Scientist: The target is Cse2/CasB, a type I-E CRISPR-associated protein from Micrococcaceae. The site mixes greasy and charged side chains across helices and loops. How can a nanobody cover the greasy ones without stranding a charge away from water?

The target sequence is: MTGTTTKSEGGSGMSEIRDSMRELMGEVLARRDTDPRYRAGVARGLDMMTEHYAYPWVLRFVDQEKDKAAYLRAAGLCAAYRDIPQAGKPLGASLRALSLHRSGKKSLDPADPDVIASRLAGLQGQDLENAAATIRRFLDLARGSGVGFDFYRIGRLLSRWGNGFTEASQKVRSTTIGDYYGAWTFDAAGTSNDNPAGELN

The starting nanobody is: QVQLQESGGGLVEAGGSLRLSCLGSGLISNLVLVGWFRQAPGKEREFVASIRIIDGRTNYADSVKGRFTISRDNAKNTVYLQMSSLKPEDTAVYYCAGIDLLIRLVWGQGTQVTVSS

Computed backbone of the complex, before any changes:
Amino acid sequence: MTGTTTKSEGGSGMSEIRDSMRELMGEVLARRDTDPRYRAGVARGLDMMTEHYAYPWVLRFVDQEKDKAAYLRAAGLCAAYRDIPQAGKPLGASLRALSLHRSGKKSLDPADPDVIASRLAGLQGQDLENAAATIRRFLDLARGSGVGFDFYRIGRLLSRWGNGFTEASQKVRSTTIGDYYGAWTFDAAGTSNDNPAGELN
Amino acid sequence: QVQLQESGGGLVEAGGSLRLSCLGSGLISNLVLVGWFRQAPGKEREFVASIRIIDGRTNYADSVKGRFTISRDNAKNTVYLQMSSLKPEDTAVYYCAGIDLLIRLVWGQGTQVTVSS
Repeated sequence: MTGTTTKSEGGSGMSEIRDSMRELMGEVLARRDTDPRYRAGVARGLDMMTEHYAYPWVLRFVDQEKDKAAYLRAAGLCAAYRDIPQAGKPLGASLRALSLHRSGKKSLDPADPDVIASRLAGLQGQDLENAAATIRRFLDLARGSGVGFDFYRIGRLLSRWGNGFTEASQKVRSTTIGDYYGAWTFDAAGTSNDNPAGELN
Repeated sequence: QVQLQESGGGLVEAGGSLRLSCLGSGLISNLVLVGWFRQAPGKEREFVASIRIIDGRTNYADSVKGRFTISRDNAKNTVYLQMSSLKPEDTAVYYCAGIDLLIRLVWGQGTQVTVSS
């Protein structure tokens, strides 16, 4: 199912630009559990050394060569991690939920980062391939937890990643860290003001 | 590494107002979050307010909602805490803190706020 509305009202063609990442991810999400050949092929896009096996299913969604790697890695992650639920929330919020699930704590302490916080900090200076690998490690840690991730947002994040030093990648990292810590508190008793809503906005 | 310096503390009557400033030695636009914390004598340091630098999203402790406002001025490289309707229980040393893109936590030196009854 495409995520792009194609019904024309006589406007310019630019107003109906397709969201090809959403179309790709919609297809992967629909087929990752029901089509083992599709799943196995798309999952090969996760690694540069095997990505060409995913080309028949992924490249028809790629409009610009510069986006090819991001599409392959994101689709590959979604296919390879079919046991991770799709959830419409920012990466940082998913990582917060994961850290809290793993620790059993009610709040995160920046002075005592866990492995997820440490890897999130380590995204600085990572190129696209290393960033995708870091996201893969987050998904590995999330297996069995019930914590969901938004694979579409992961794809958008990777497509804007650049070489890891761009302003776009810094904005992605800043947004993710901000979502991760949310209502930032120190709490010796495990109480925090981020508990009242249970979720960040 | 960004260093933070608070200013604006002092003695104020209950019901009064005060504005605290947190000035960065490097660009606060390089931070992810800036927050205000406070510590009263004999008590643990507690969260007051925070601001997400990239988009200005704020969060407040319940004890200060509606009375305090956190804001930023990127041109002056400063984060503010506007305190209104001050109460004696707001008496504390107020600290500015920041988290950068490497998730490094930095603290200011603190500024004393004393609210007389």

Colleague: Each variant is compared with the reference, the best design so far. All structures and binding effects here are computed estimates that only experiments could confirm. Swaps are always in the nanobody, and numbering is sequential along each chain, not by an antibody scheme.

Scientist: Take L33Y+G98N+L101F. In CDR1, L33 rests on target W184. In CDR3, G98 has no steady partner, and L101 lies against target R173 and S174.

Colleague: Computed binding goes down sharply, and no reliable pose emerges. All three swaps add bulk, so crowding is plausible, but none can be singled out.

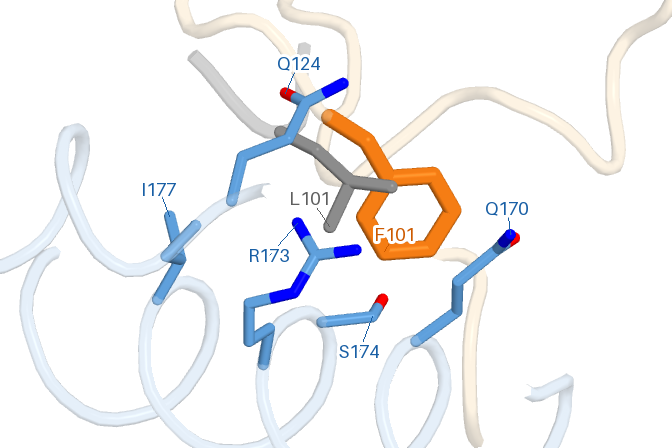
L101F is laid onto the earlier pose near target R173 and S174, with the old side chain gray, the new one orange and target residues blue. Each close-up shows one of several predicted models, with close polar atoms joined by dashes; the text counts only contacts that most of the models share.

Scientist: What about G98S+I103M? I103, in CDR3, sits among target A117, L120, A121, I177 and Y181.

Colleague: Predicted affinity is higher, and this becomes the reference. M103 gives up target A117 but reaches Y180, while S98 only grazes target W184. Flexible methionine may fit this hydrophobic pocket better, though the swaps aren't tested separately.

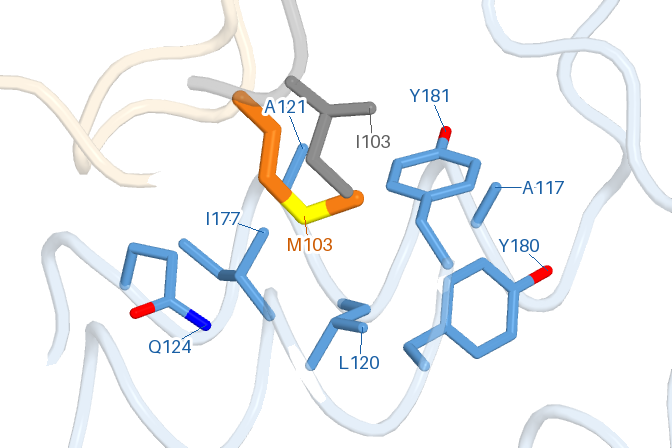
I103M is shown with target A117, L120, A121, I177, Y180 and Y181.

Scientist: And I28L+I99L+L102F? I28, in CDR1, has no lasting contact. In CDR3, I99 meets target P110, Y181 and W184, and L102 brushes target A121 and Q124.

Colleague: Predicted affinity is far lower, with no dependable pose. The residues stay hydrophobic, so shape may be the trouble, but there are no contacts to show where.

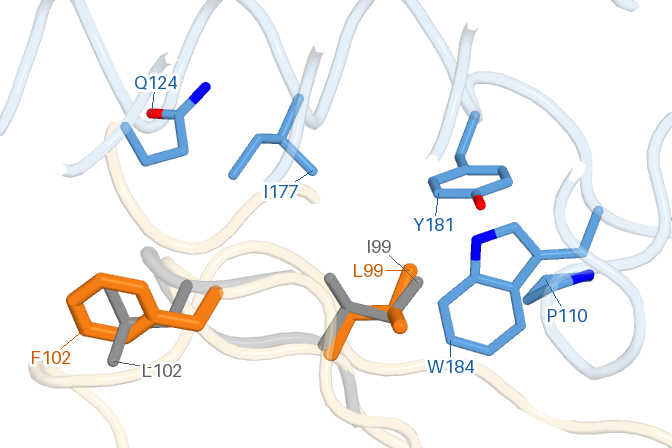
I99L and L102F are shown with target P110, Q124, I177, Y181 and W184.

Scientist: R52L changes a CDR2 arginine that lies on target G178 and forms a salt bridge with D179.

Colleague: Computed binding goes up, so R52L is carried forward. The pose shifts: L52 settles on target T175, binder I54 gains target S174, and binder L101 leaves target R173 and S174. An exposed salt bridge often repays little of the cost of shedding water, and leucine may sit more comfortably against this helix.

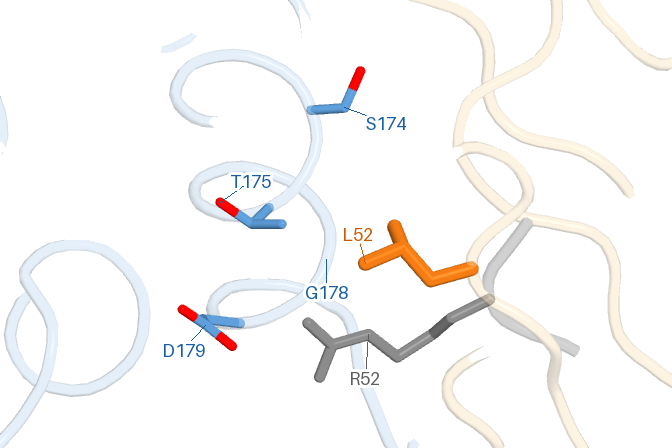
R52L is shown with target S174, T175, G178 and D179.

Scientist: In this reference, R57 of CDR2 pairs with target D179. What does R57K do?

Colleague: Predicted affinity is about the same, and the reference stands. K57 holds no steady contact, which suggests that salt bridge contributes little.

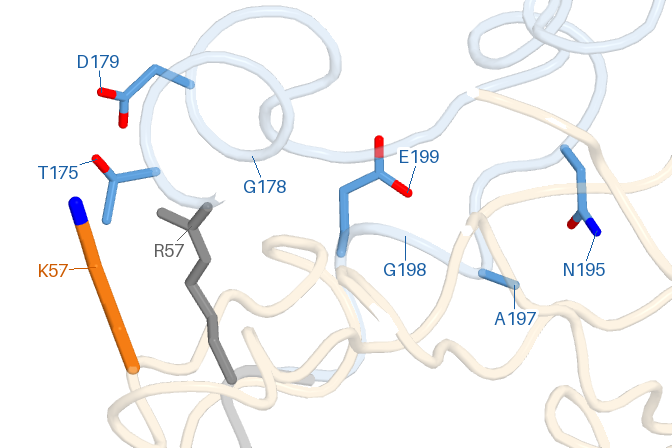
R57K is shown with target T175, G178, D179 and N195.

Scientist: Consider S98G+I99V+L102S. S98 now has no regular partner, I99 touches target P110, Y181 and W184, and L102 skims target A121.

Colleague: Computed binding goes down. V99 keeps only target Y181, S102 still skims A121, and binder L33 loses target G178. Valine's shorter reach is a likely cause, though it isn't isolated.

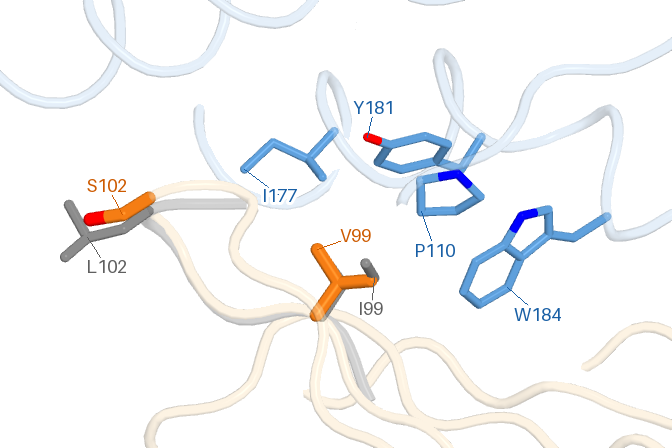
I99V and L102S are shown with target P110, I177, Y181 and W184.

Scientist: How does M103D fare? The methionine here touches target A117, L120, A121, I177, Y180 and Y181.

Colleague: Predicted affinity is much lower, and the model finds no convincing pose. Aspartate would probably bury an unpaired charge in the pocket while filling less of it.

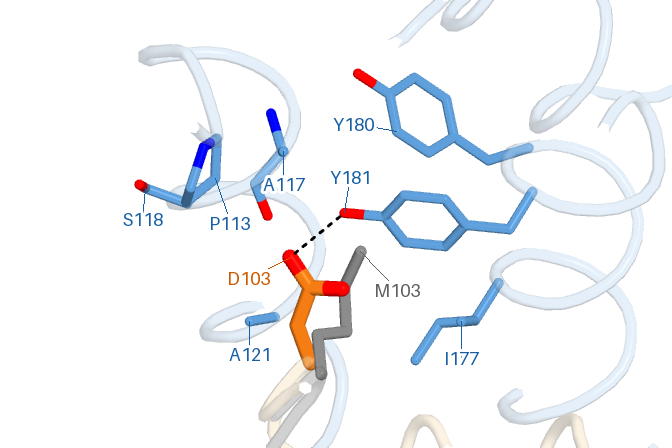
M103D is shown with target A117, A121, I177, Y180 and Y181.

Scientist: Now N59S+S98G+L105A. N59, in CDR2, rests on target A183, S98 has no steady contact, and L105, in CDR3, covers target P110 and A111.

Colleague: Computed binding goes up, and all three swaps enter the reference. S59 keeps target A183 and hydrogen-bonds to the backbone of G182, A105 keeps target P110, and G98 stays free. As the pose shifts, binder L33 leaves target W184, but the framework gains: F37 meets target P110, and R45 forms a salt bridge with target D109. Smaller side chains may let the framework approach that loop, although the credit can't be divided.

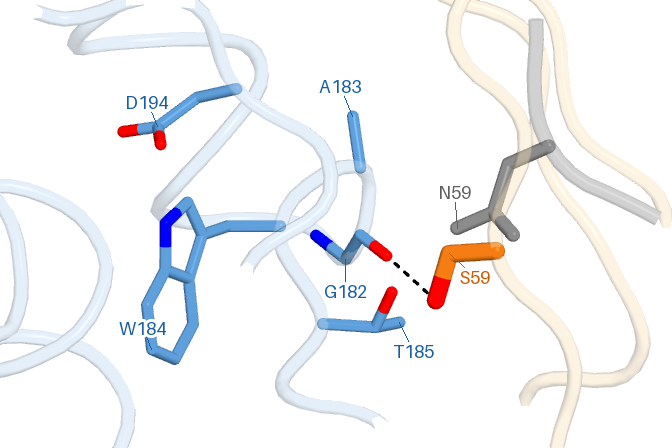
N59S is shown with target G182, A183, W184 and T185.

Scientist: What happens with I99M+D100S+L101Y in CDR3? I99 sits on target P110 and Y181, D100 grazes target I177, and L101 lightly touches target Q124, S174 and I177.

Colleague: The result is a much lower predicted affinity. M99 and S100 keep the same partners, and Y101 hydrogen-bonds to target S174. But the pose moves, costing binder L33 its contact with target G178, binder R45 its packing on target D109, and binder F47 its backbone hydrogen bond to target S107. Those losses seem to outweigh the new bond.

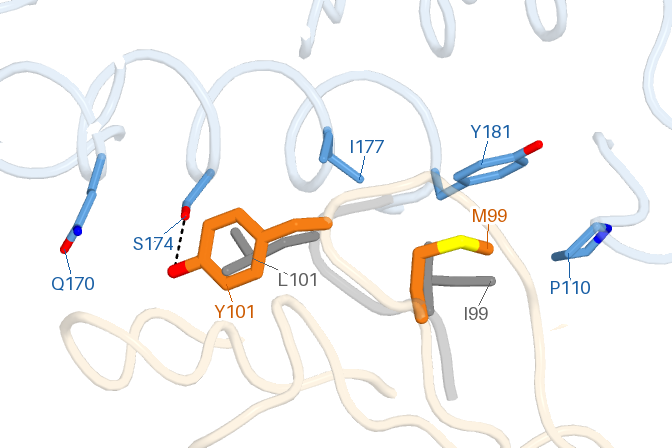
I99M and L101Y are shown with target P110, S174, I177 and Y181.

Scientist: And I54D+R57I in CDR2? I54 leans on target K171, while R57 pairs with target D179 and lies along N193 and D194.

Colleague: Computed binding goes down steeply. In a shifted pose, D54 hardly reaches target K171, though binder D55 forms a salt bridge with it, and I57 moves to target W184. Binder F47 trades target G182 for A183 and binder L101 gains target S174, but binder L33 and L52 lose target G178 and T175. Since R57K shed the D179 bridge harmlessly, disturbed packing is the likelier explanation.

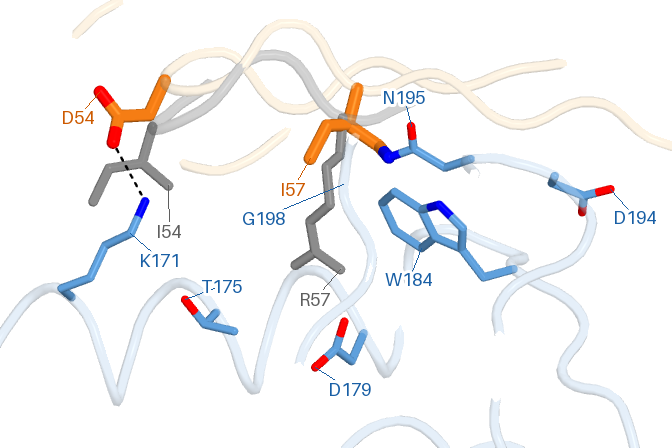
I54D and R57I are shown with target K171, T175, D179, W184 and D194.

Scientist: M103V changes the residue touching target L120, A121, I177, Y180 and Y181.

Colleague: Predicted affinity is lower. V103 retains only target A121 and I177. Valine is hydrophobic, but apparently too short to reach the leucine and the tyrosines.

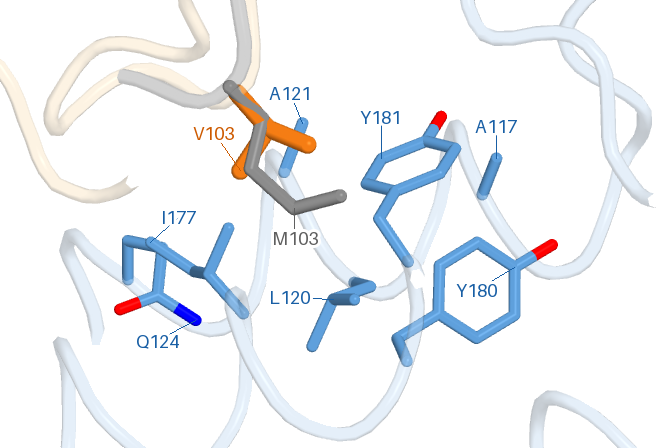
M103V is shown with target L120, A121, I177, Y180 and Y181.

Scientist: What of L52F+I99V+A105N? L52 lies on target T175, I99 on target P110 and Y181, and A105 on that same proline.

Colleague: Computed binding goes down a long way, leaving no trustworthy pose. A ring at 52 could crowd the helix, and valine and asparagine could weaken the hold on target P110, but these remain guesses.

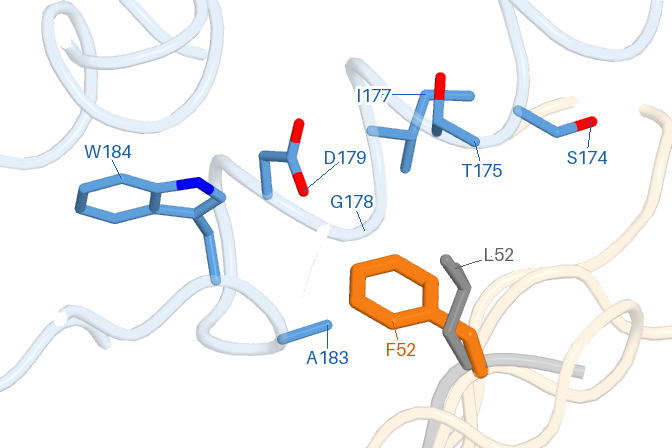
L52F is laid onto the earlier pose near target S174, T175, G178 and D179.

Scientist: Take S50V+I99E. S50, in CDR2, just brushes target G182 and A183, and I99 covers target P110 and Y181.

Colleague: Predicted affinity is far lower, and the nanobody docks differently, with V50 on target I17 and E99 in a salt bridge with target R22. Glutamate probably suits the original hydrophobic patch poorly, though valine may contribute too.

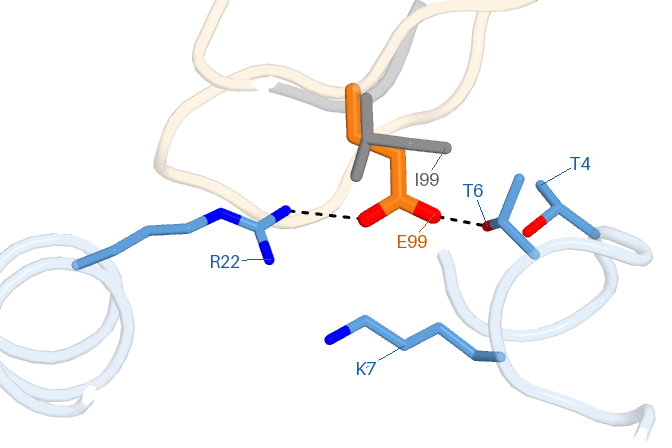
I99E is shown near target T4, T6, K7 and R22, with the old binder laid onto the new pose.

Scientist: T58, in CDR2, makes a backbone hydrogen bond to target N193. What does T58L do?

Colleague: Computed binding is essentially level, so the reference keeps threonine. L58 only grazes target N193, and binder S59 loses its bond to target G182. Binder E44 and F47 pick up target K105 and A183, respectively, which may compensate.

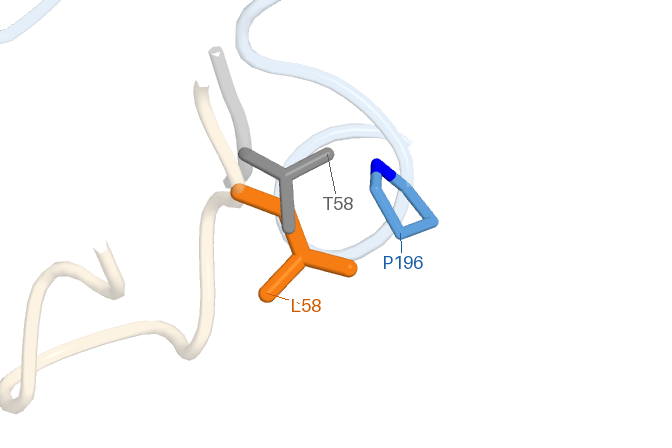
T58L is shown beside target P196.

Scientist: And L33F+S59T? L33 rests on target G178, while S59 bonds to the backbone of target G182 and touches A183.

Colleague: Predicted affinity hardly changes, and neither swap is kept. F33 adds target Y181, and T59 bonds to the backbone of target A183 instead. Binder F47, L52 and I54 gain contacts, while binder R57 and T58 lose target N193 and binder A105 loses target P110. The exchanges appear to cancel.

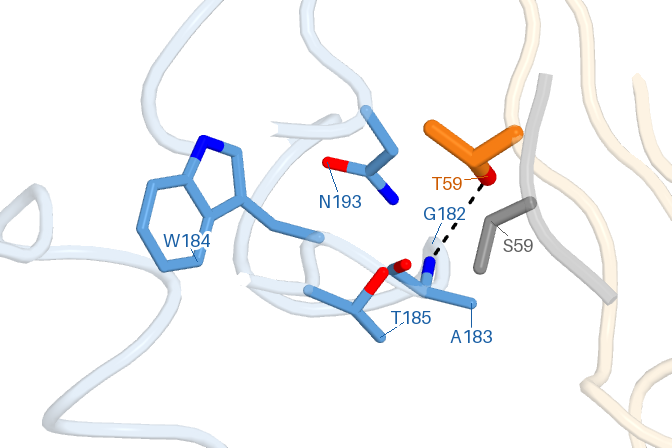
S59T is shown with target G182, A183, W184 and N193.

Scientist: Which design is best overall?

Colleague: The one carrying R52L+N59S+I103M+L105A, with position 98 back at glycine. Its predicted affinity is far higher than the starting design's, and its interface is modelled with confidence.

Its sequence is: QVQLQESGGGLVEAGGSLRLSCLGSGLISNLVLVGWFRQAPGKEREFVASILIIDGRTSYADSVKGRFTISRDNAKNTVYLQMSSLKPEDTAVYYCAGIDLLMRAVWGQGTQVTVSS

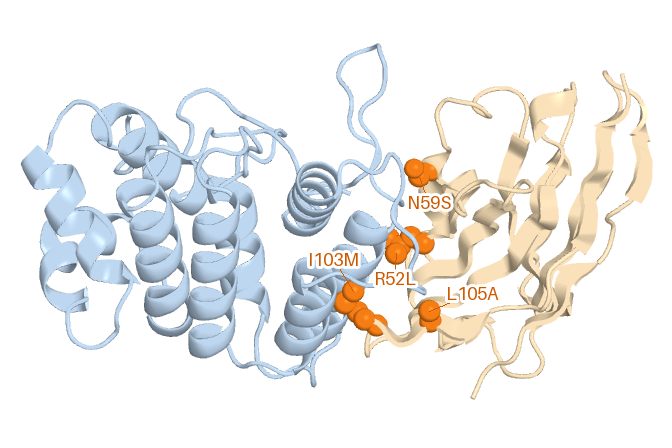
The whole final complex is shown with the target pale blue, the binder pale orange and the side chains that differ from the start as orange spheres.

Scientist: So what does this target want from a binder?

Colleague: The predictions favor a long hydrophobic side chain at binder 103, reaching target L120, A121, I177, Y180 and Y181, and leucine over arginine at binder 52, beside target T175. They favor keeping binder I99 on target P110 and Y181, and binder I54 on target K171, although those positions only change alongside others. Small residues at binder 59 and 105 accompany a pose in which framework F37, R45 and F47 engage the target loop from S107 to P110. Binder 57 accepts lysine and 58 accepts leucine with no predicted gain.

The predictions argue against charge or a short side chain at binder 103 and, less directly, against acidic residues at 54 or 99 and aromatic rings at 52, 101 or 102. Here they favor well-fitted hydrophobic packing over a salt bridge or hydrogen bond that comes at its expense.